# Ranking minibinder variants against a nuclease A inhibitor-like protein

The target is the nuclease A inhibitor-like protein from Arcicella.

Target sequence: MLETSTDQNEVNTLKEQILPLIDDLRYPSESDEAVEYFEMEYTTAESISVQDFKLFNGIEPDKEVEAIAIEDFFEPLTRIEDWFGEEEKKYADNALKLQTLLTEKLTDIQVLKIGAVEIDVFLFGIYEENKWIGVKTILIET

Starting binder sequence: SPYLKKLGVTDEHLEMLVEIVVDYVFKGLLGFDFEEVLAQVGLSGFTDEEMEAIFEEVHLMYVPANREMQRKRAKNQ

The predicted pose of the binder on its target:
Amino acid sequence: MLETSTDQNEVNTLKEQILPLIDDLRYPSESDEAVEYFEMEYTTAESISVQDFKLFNGIEPDKEVEAIAIEDFFEPLTRIEDWFGEEEKKYADNALKLQTLLTEKLTDIQVLKIGAVEIDVFLFGIYEENKWIGVKTILIET
Amino acid sequence: SPYLKKLGVTDEHLEMLVEIVVDYVFKGLLGFDFEEVLAQVGLSGFTDEEMEAIFEEVHLMYVPANREMQRKRAKNQ
């Protein structure tokens, strides 16, 4: 009987679990940009193609796309540096919790870097039959 | 597009295809079979490469409509 942990998860939505972990999280690049909650409704249980992802999100079909590993997305966020104080360690710990949460709750996770110079990054996976959940941010790379 | 005109794809076809795609995306019906969408406007017999070219043009024409649709969704939240 495994009801109690599932009942607690049913009370707190995945969004409600994600938001506190990303509240103060900034993705490092030439300009540190916020990590934001991302979701979309998609009517198939199969992995979304890059073409369909662009279509749903109003992204031009000829924009450059690079797929990266989830580990590569999280490495800059979870890195601990010698100069980190308690606050920076807390942000890194929250990023690690986010990675664990998303890996546990989502299937078919994709990370897409879209564009050049001002790069939109989407990390997302299947949560339910018609619901994809993840996070998004912006990289500035001149 | 000269290429699409050679395939028999008119501007009227493209406008109708964009409208169908807008409706499908608004309803959350992604992953649709584009060959079936082409058939709705009387088009068939394309190779995969030809269908991809037609879809890319439809996608480009669709982008402004998607941006307006997403703006309306943000207001409703």

All structures and changes in binding described here are computed predictions, not measurements.

## Variant 1

Problem: The binder mutations are F to V at position 55 and R to M at position 67. F55 rests against target Q51, and R67 forms a salt bridge with target E60. How does this variant rank against the starting design, the first incumbent?

Solution: Below it in predicted binding, so the incumbent stays. No reliable pose emerges. Methionine cannot form the salt bridge and valine has less reach, so either could contribute.

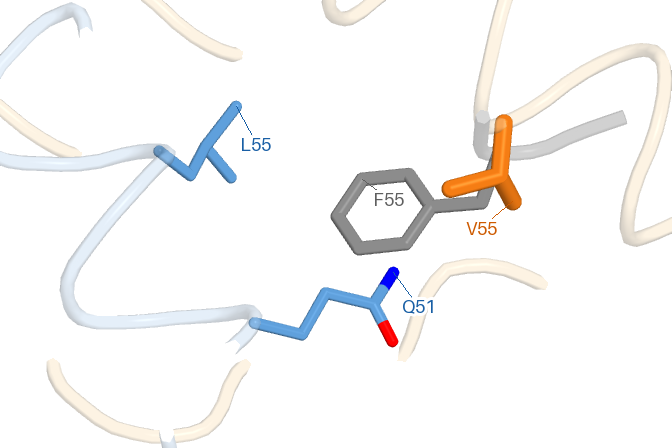
F to V at position 55 near target Q51 and L55, with the old side chain gray, the new one orange and target residues blue. These views use one predicted model apiece and draw its polar contacts as dashes; the discussion ignores those that don't recur across predictions.

## Variant 2

Problem: Binder F32 contacts target L55, and binder V63 lies against target G58 and E60. How do F to K at position 32 and V to Y at position 63 change binding?

Solution: They sharply erode predicted binding and leave the pose uncertain. A charge beside leucine or a bulky ring against the target loop could be responsible.

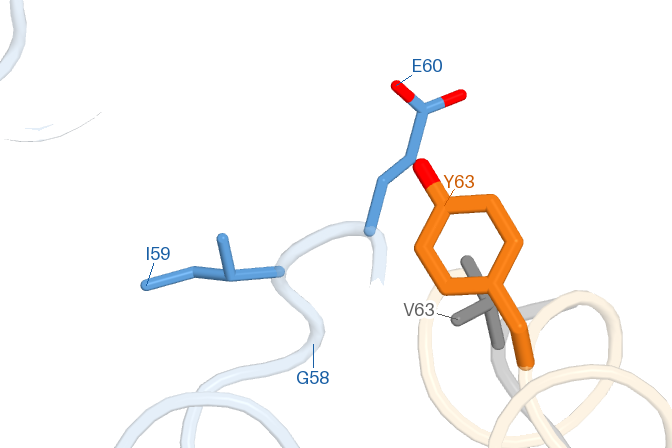
V to Y at position 63, with target G58, I59 and E60.

## Variant 3

Problem: Binder L30 nestles against target Y42 and F56, while binder N66 meets target G58. Which way does binding move with L to T at position 30 and N to T at position 66?

Solution: Downward, in the prediction, with no dependable pose. The smaller, more polar threonine may cover the aromatic pair poorly, though neither mutation is tested alone.

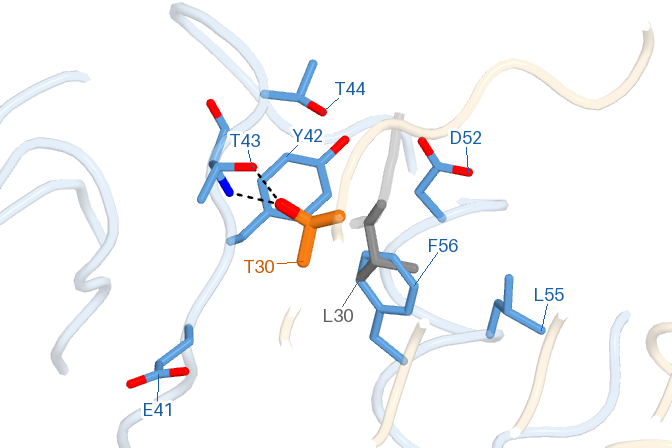
L to T at position 30, with target residues including Y42 and F56.

## Variant 4

Problem: F32, in a binder loop, touches target L55. Where does F to Y at position 32 rank against the incumbent?

Solution: Below it in computed binding. The pose is unresolved, but the only addition is a hydroxyl, suggesting that this spot prefers a nonpolar group.

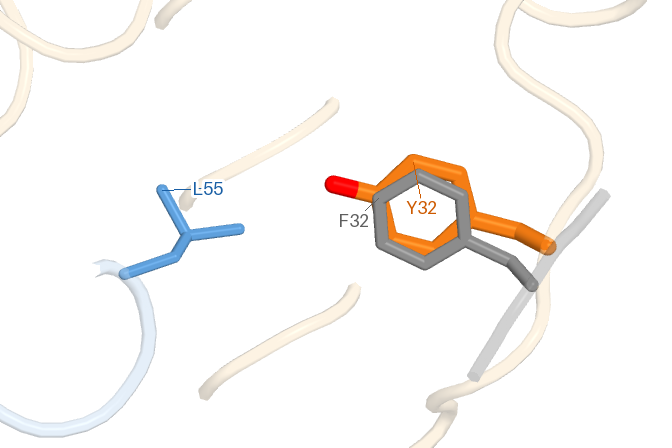
F to Y at position 32, beside target L55.

## Variant 5

Problem: Binder K27 grazes target T43, and binder G31 grazes target D52. What do K to R at position 27 and G to P at position 31 do to binding?

Solution: They boost predicted binding, and both carry forward. R27 has no lasting target contact, while P31 only brushes target Y42, E46 and D52. These contacts explain little; proline may stiffen the binder loop.

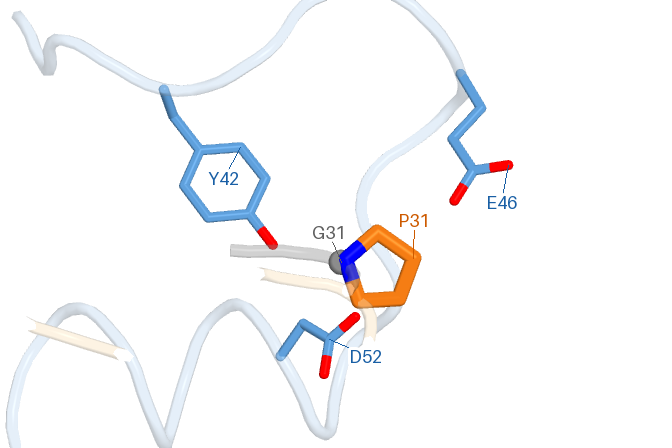
G to P at position 31, with target Y42, E46 and D52.

## Variant 6

Problem: Binder Y62 lies against target L55 and hydrogen-bonds to its backbone; binder N66 skims target F56 and G58. Which way does binding go with Y to F at position 62 and N to Q at position 66?

Solution: Downward, as modelled. F62 keeps the packing without the bond, while Q66 bonds to the backbone of target F56 and contacts target G58. With a bond lost and another gained, the cause is unclear.

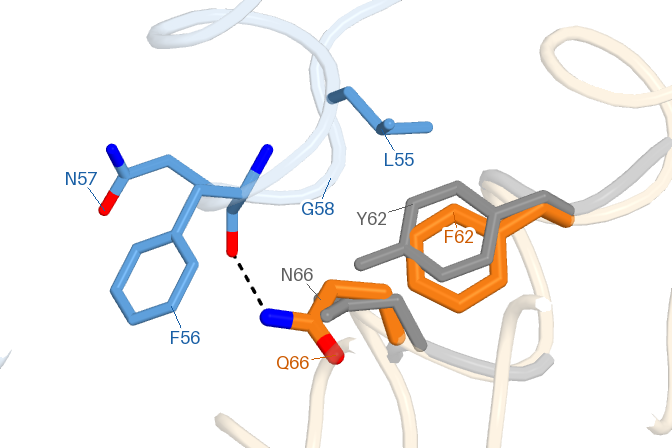
Y to F at position 62 and N to Q at position 66 near target L55, F56 and G58, with the old binder overlaid on the new pose.

## Variant 7

Problem: Target P61 is touched lightly by binder E56 and more fully by binder L60. How does a variant with E to Y at position 56 and L to R at position 60 rank?

Solution: Above the incumbent in predicted binding, so it takes over. Y56 covers target P61 and D62, and R60 retains the proline contact. Aromatic packing on proline may help, as may a more positive charge near this acidic loop.

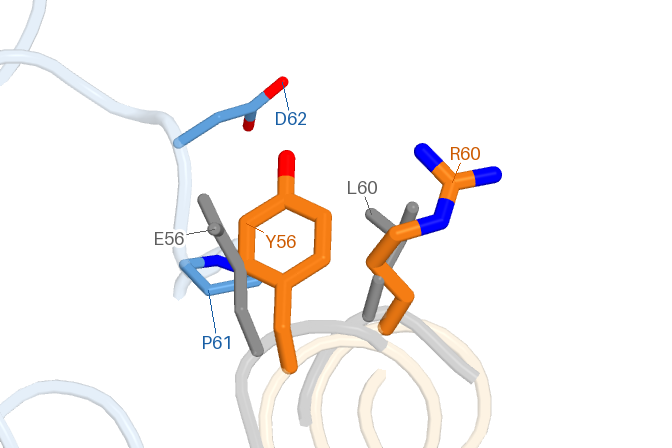
E to Y at position 56 and L to R at position 60, with target P61 and D62.

## Variant 8

Problem: Binder H59 sits among target K54, L55 and P61 and hydrogen-bonds to the backbone of target I59. How does H to D at position 59 affect binding?

Solution: It severely erodes predicted binding, and no trustworthy pose remains. Aspartate probably fails to replace the ring's packing and brings negative charge near the acidic loop.

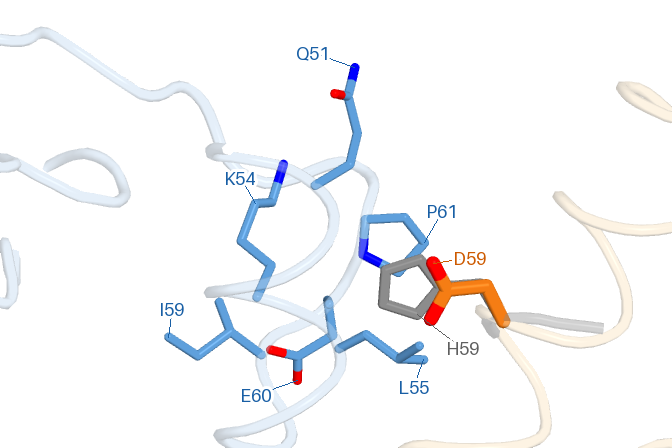
H to D at position 59, with target K54, L55, I59 and P61.

## Variant 9

Problem: Which way does binding move with H to A at position 59, starting from the same histidine contacts?

Solution: Steeply downward, by prediction. A59 reaches only target P61, and the backbone bond is gone. Since alanine is uncharged, the histidine's own fit and bonding appear to matter.

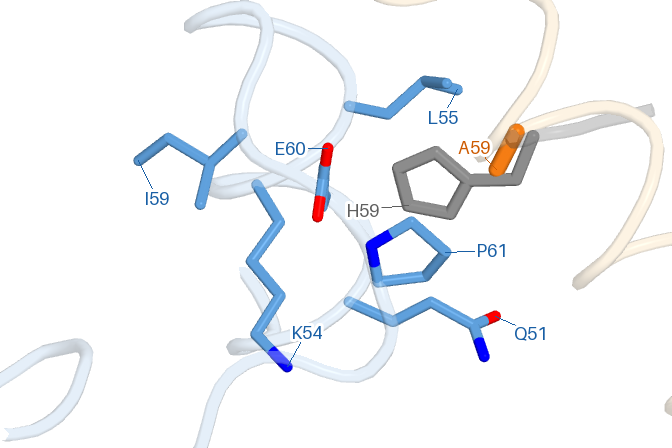
H to A at position 59, with target K54, L55, I59 and P61.

## Variant 10

Problem: Binder P2 and P64, in helices 1 and 4, have no stable target contacts. Where does a variant with P to N at position 2 and P to A at position 64 rank?

Solution: Below the incumbent in modelled binding. Neither new residue engages the target. Binder P31 gains contact with target T44, while binder Y56 loses target D62, so the effect is presumably indirect.

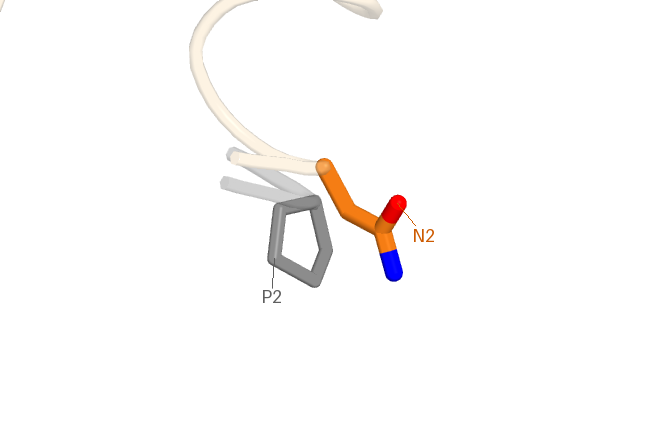
P to N at position 2, with no target residue close enough to draw.

## Variant 11

Problem: The backbone of binder G28 hydrogen-bonds to target T43, and binder F55 contacts target Q51 and L55. How do G to N at position 28 and F to N at position 55 change binding?

Solution: They leave predicted binding about as is, and the incumbent stays. N28 merely brushes target E41 and F56, and N55 grazes target Q51. The contacts do not explain why these losses are tolerated.

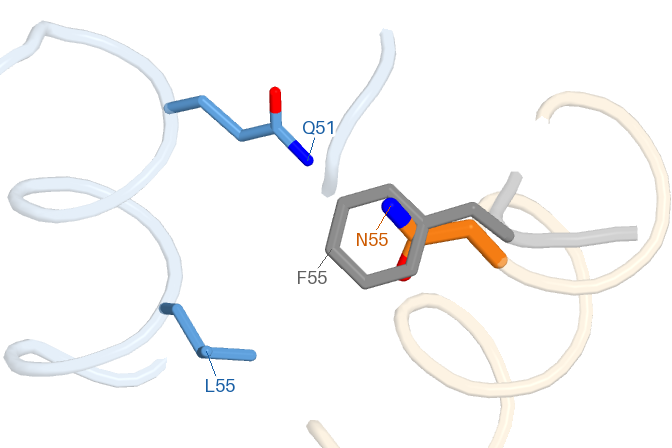
F to N at position 55, with target Q51 and L55.

## Variant 12

Problem: Binder H59 engages target K54, L55, I59 and P61, while binder V63 meets target G58 and E60. Where does binding head with H to I at position 59 and V to H at position 63?

Solution: Far downward in the prediction, without a reliable pose. Isoleucine cannot supply histidine's hydrogen bond, and the larger residue at 63 may crowd the target loop.

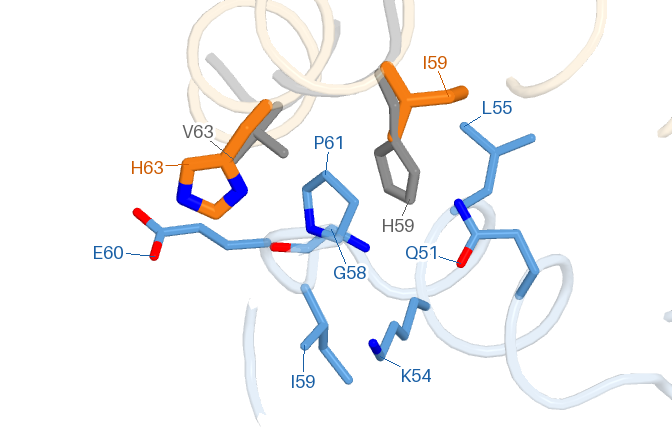
H to I at position 59 and V to H at position 63, with target L55 and G58 through P61.

## Variant 13

Problem: Binder P31 skims target Y42 and D52, and binder H59 holds its usual contacts. How does a variant with P to R at position 31 and H to Y at position 59 rank?

Solution: Far below the incumbent in computed binding. Yet R31 forms a salt bridge with target D52, and Y59 bonds to the backbone of target K54, L55 and I59. Binder N66 also gains a bond, while binder F55 loses target Q51. A looser binder loop or an oversized ring may outweigh the added bonds.

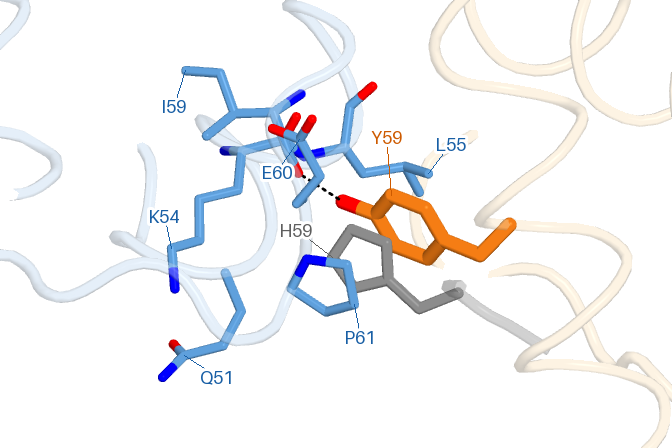
H to Y at position 59, with target K54, L55, I59 and P61.

## Variant 14

Problem: Binder V63 and N66 both touch target G58, and the valine also meets target E60. What do V to R at position 63 and N to P at position 66 do to binding?

Solution: They greatly erode predicted binding. Neither new residue holds a target contact, binder Y62 loses its hydrogen bond, and binder R67 loses its salt bridge. Proline may distort helix 4, and arginine may fit poorly.

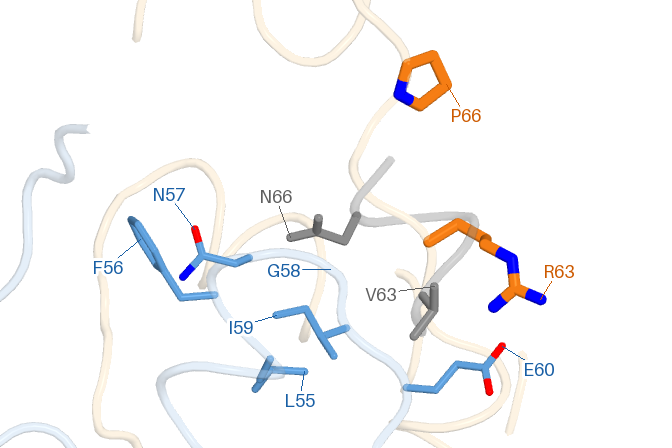
V to R at position 63 and N to P at position 66, with target L55 through E60.

## Variant 15

Problem: Binder V22 has no persistent target contact, and binder N66 rests on target G58. Which way does binding move with V to S at position 22 and N to K at position 66?

Solution: Predicted binding stays roughly flat, and neither mutation is kept. S22 remains unengaged, and K66 preserves the glycine contact, which may explain the tolerance.

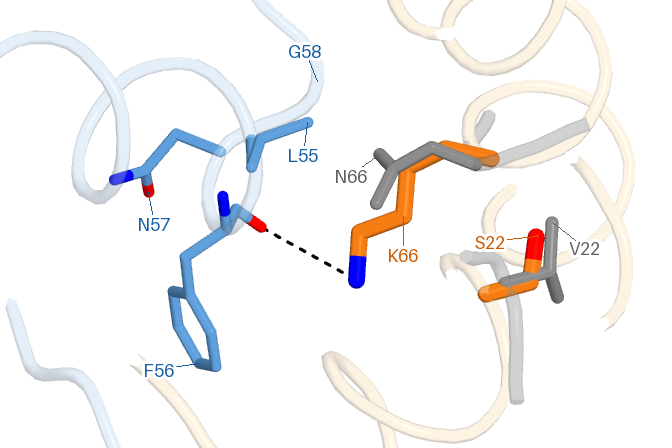
V to S at position 22 and N to K at position 66, with target L55 through G58.

## Variant 16

Problem: Where does N to I at position 66, again facing target G58, rank on its own?

Solution: About level in predicted binding, so the incumbent remains. I66 only grazes the glycine, suggesting that close packing here contributes little.

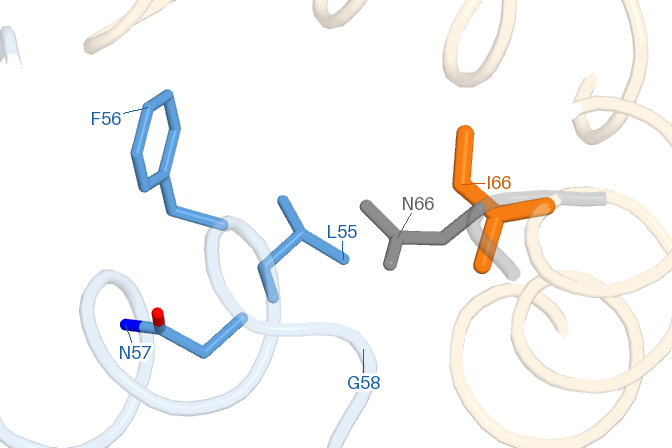
N to I at position 66, with target L55 through G58.

## Variant 17

Problem: Binder V21 lightly touches target L55, which binder Y62 both contacts and hydrogen-bonds. How do V to G at position 21 and Y to F at position 62 change binding?

Solution: They strongly erode modelled binding. G21 loses contact and F62 keeps only the packing, although binder L30, Y56 and N66 gain interactions. Glycine may destabilize helix 2, but its effect is not isolated.

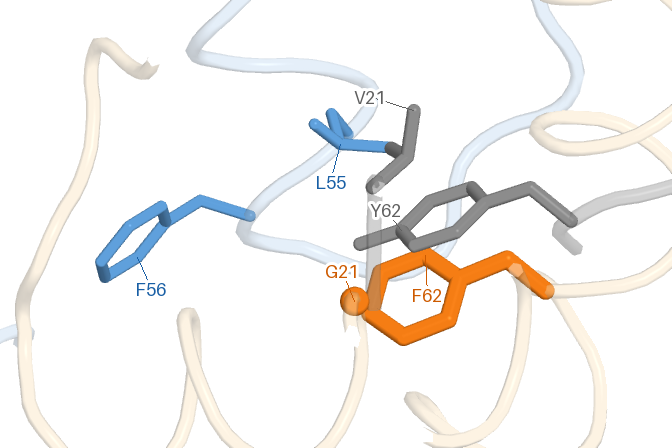
V to G at position 21 and Y to F at position 62, with target L55 and F56.

## Variant 18

Problem: Binder Y62 still lies against target L55 and bonds to its backbone. Which way does binding move with Y to S at position 62?

Solution: Upward, as predicted, making this the incumbent. S62 scarcely reaches the leucine, but binder N66 leaves target G58 and bonds to the backbone of target L55. Binder Q70 and G28 gain bonds to the backbones of target F56 and T43, respectively. Removing the ring may let neighbors settle better, which phenylalanine would not allow.

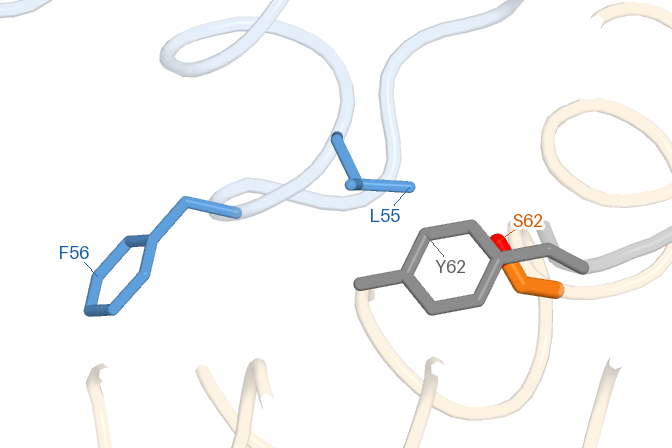
Y to S at position 62, with target L55 and F56.

## Variant 19

Problem: Binder V21 contacts target L55; binder R67 pairs with target E60 and bonds to the backbone of target G58. How does a variant with V to K at position 21 and R to Y at position 67 rank?

Solution: Below the incumbent in predicted binding. K21 still meets target L55, though binder F55 no longer does, and Y67 simply rests on target G58. The lost salt bridge or a charge beside leucine could be the cause.

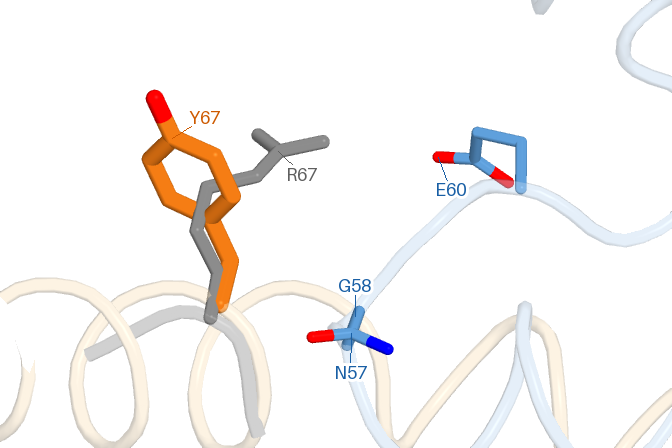
R to Y at position 67, with target N57, G58 and E60.

## The best design and what the target wants

Variant 18 is best overall, with predicted binding far above the start. It carries the new residues R27, P31, Y56, R60 and S62.

Final binder sequence: SPYLKKLGVTDEHLEMLVEIVVDYVFRGLLPFDFEEVLAQVGLSGFTDEEMEAIFYEVHRMSVPANREMQRKRAKNQ

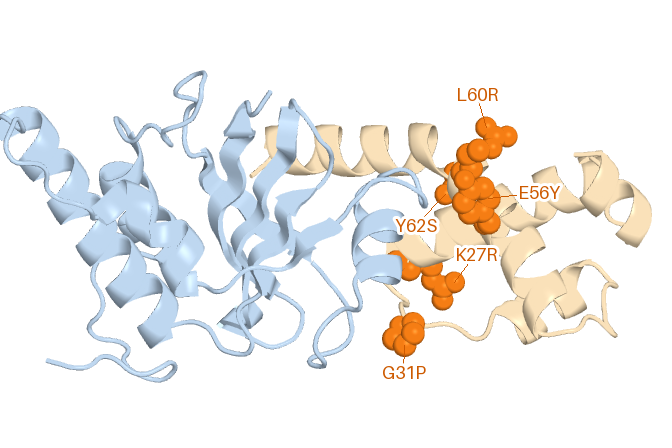
The final complex, with the target pale blue, the binder pale orange and side chains that differ from the start as orange spheres.

The predictions favor nonpolar binder residues V21, V25, L30 and F32 over the patch formed by target Y42, L55 and F56. On binder helix 4, they most clearly favor histidine at 59, which combines snug packing with a bond to the target backbone.

Along the target loop from G58 to D62, they favor a compact valine at binder position 63, arginine at 67 to pair with target E60, and Y56 together with R60 against target P61. A small serine suits binder position 62, with binder N66 and Q70 bonding to the target backbone. Many of these preferences rest on paired mutations and so remain inferences.

The predictions argue against replacing binder H59 or adding polarity at 32. They probably also disfavor bulk at 63, glycine at 21 and proline at the otherwise fairly tolerant position 66.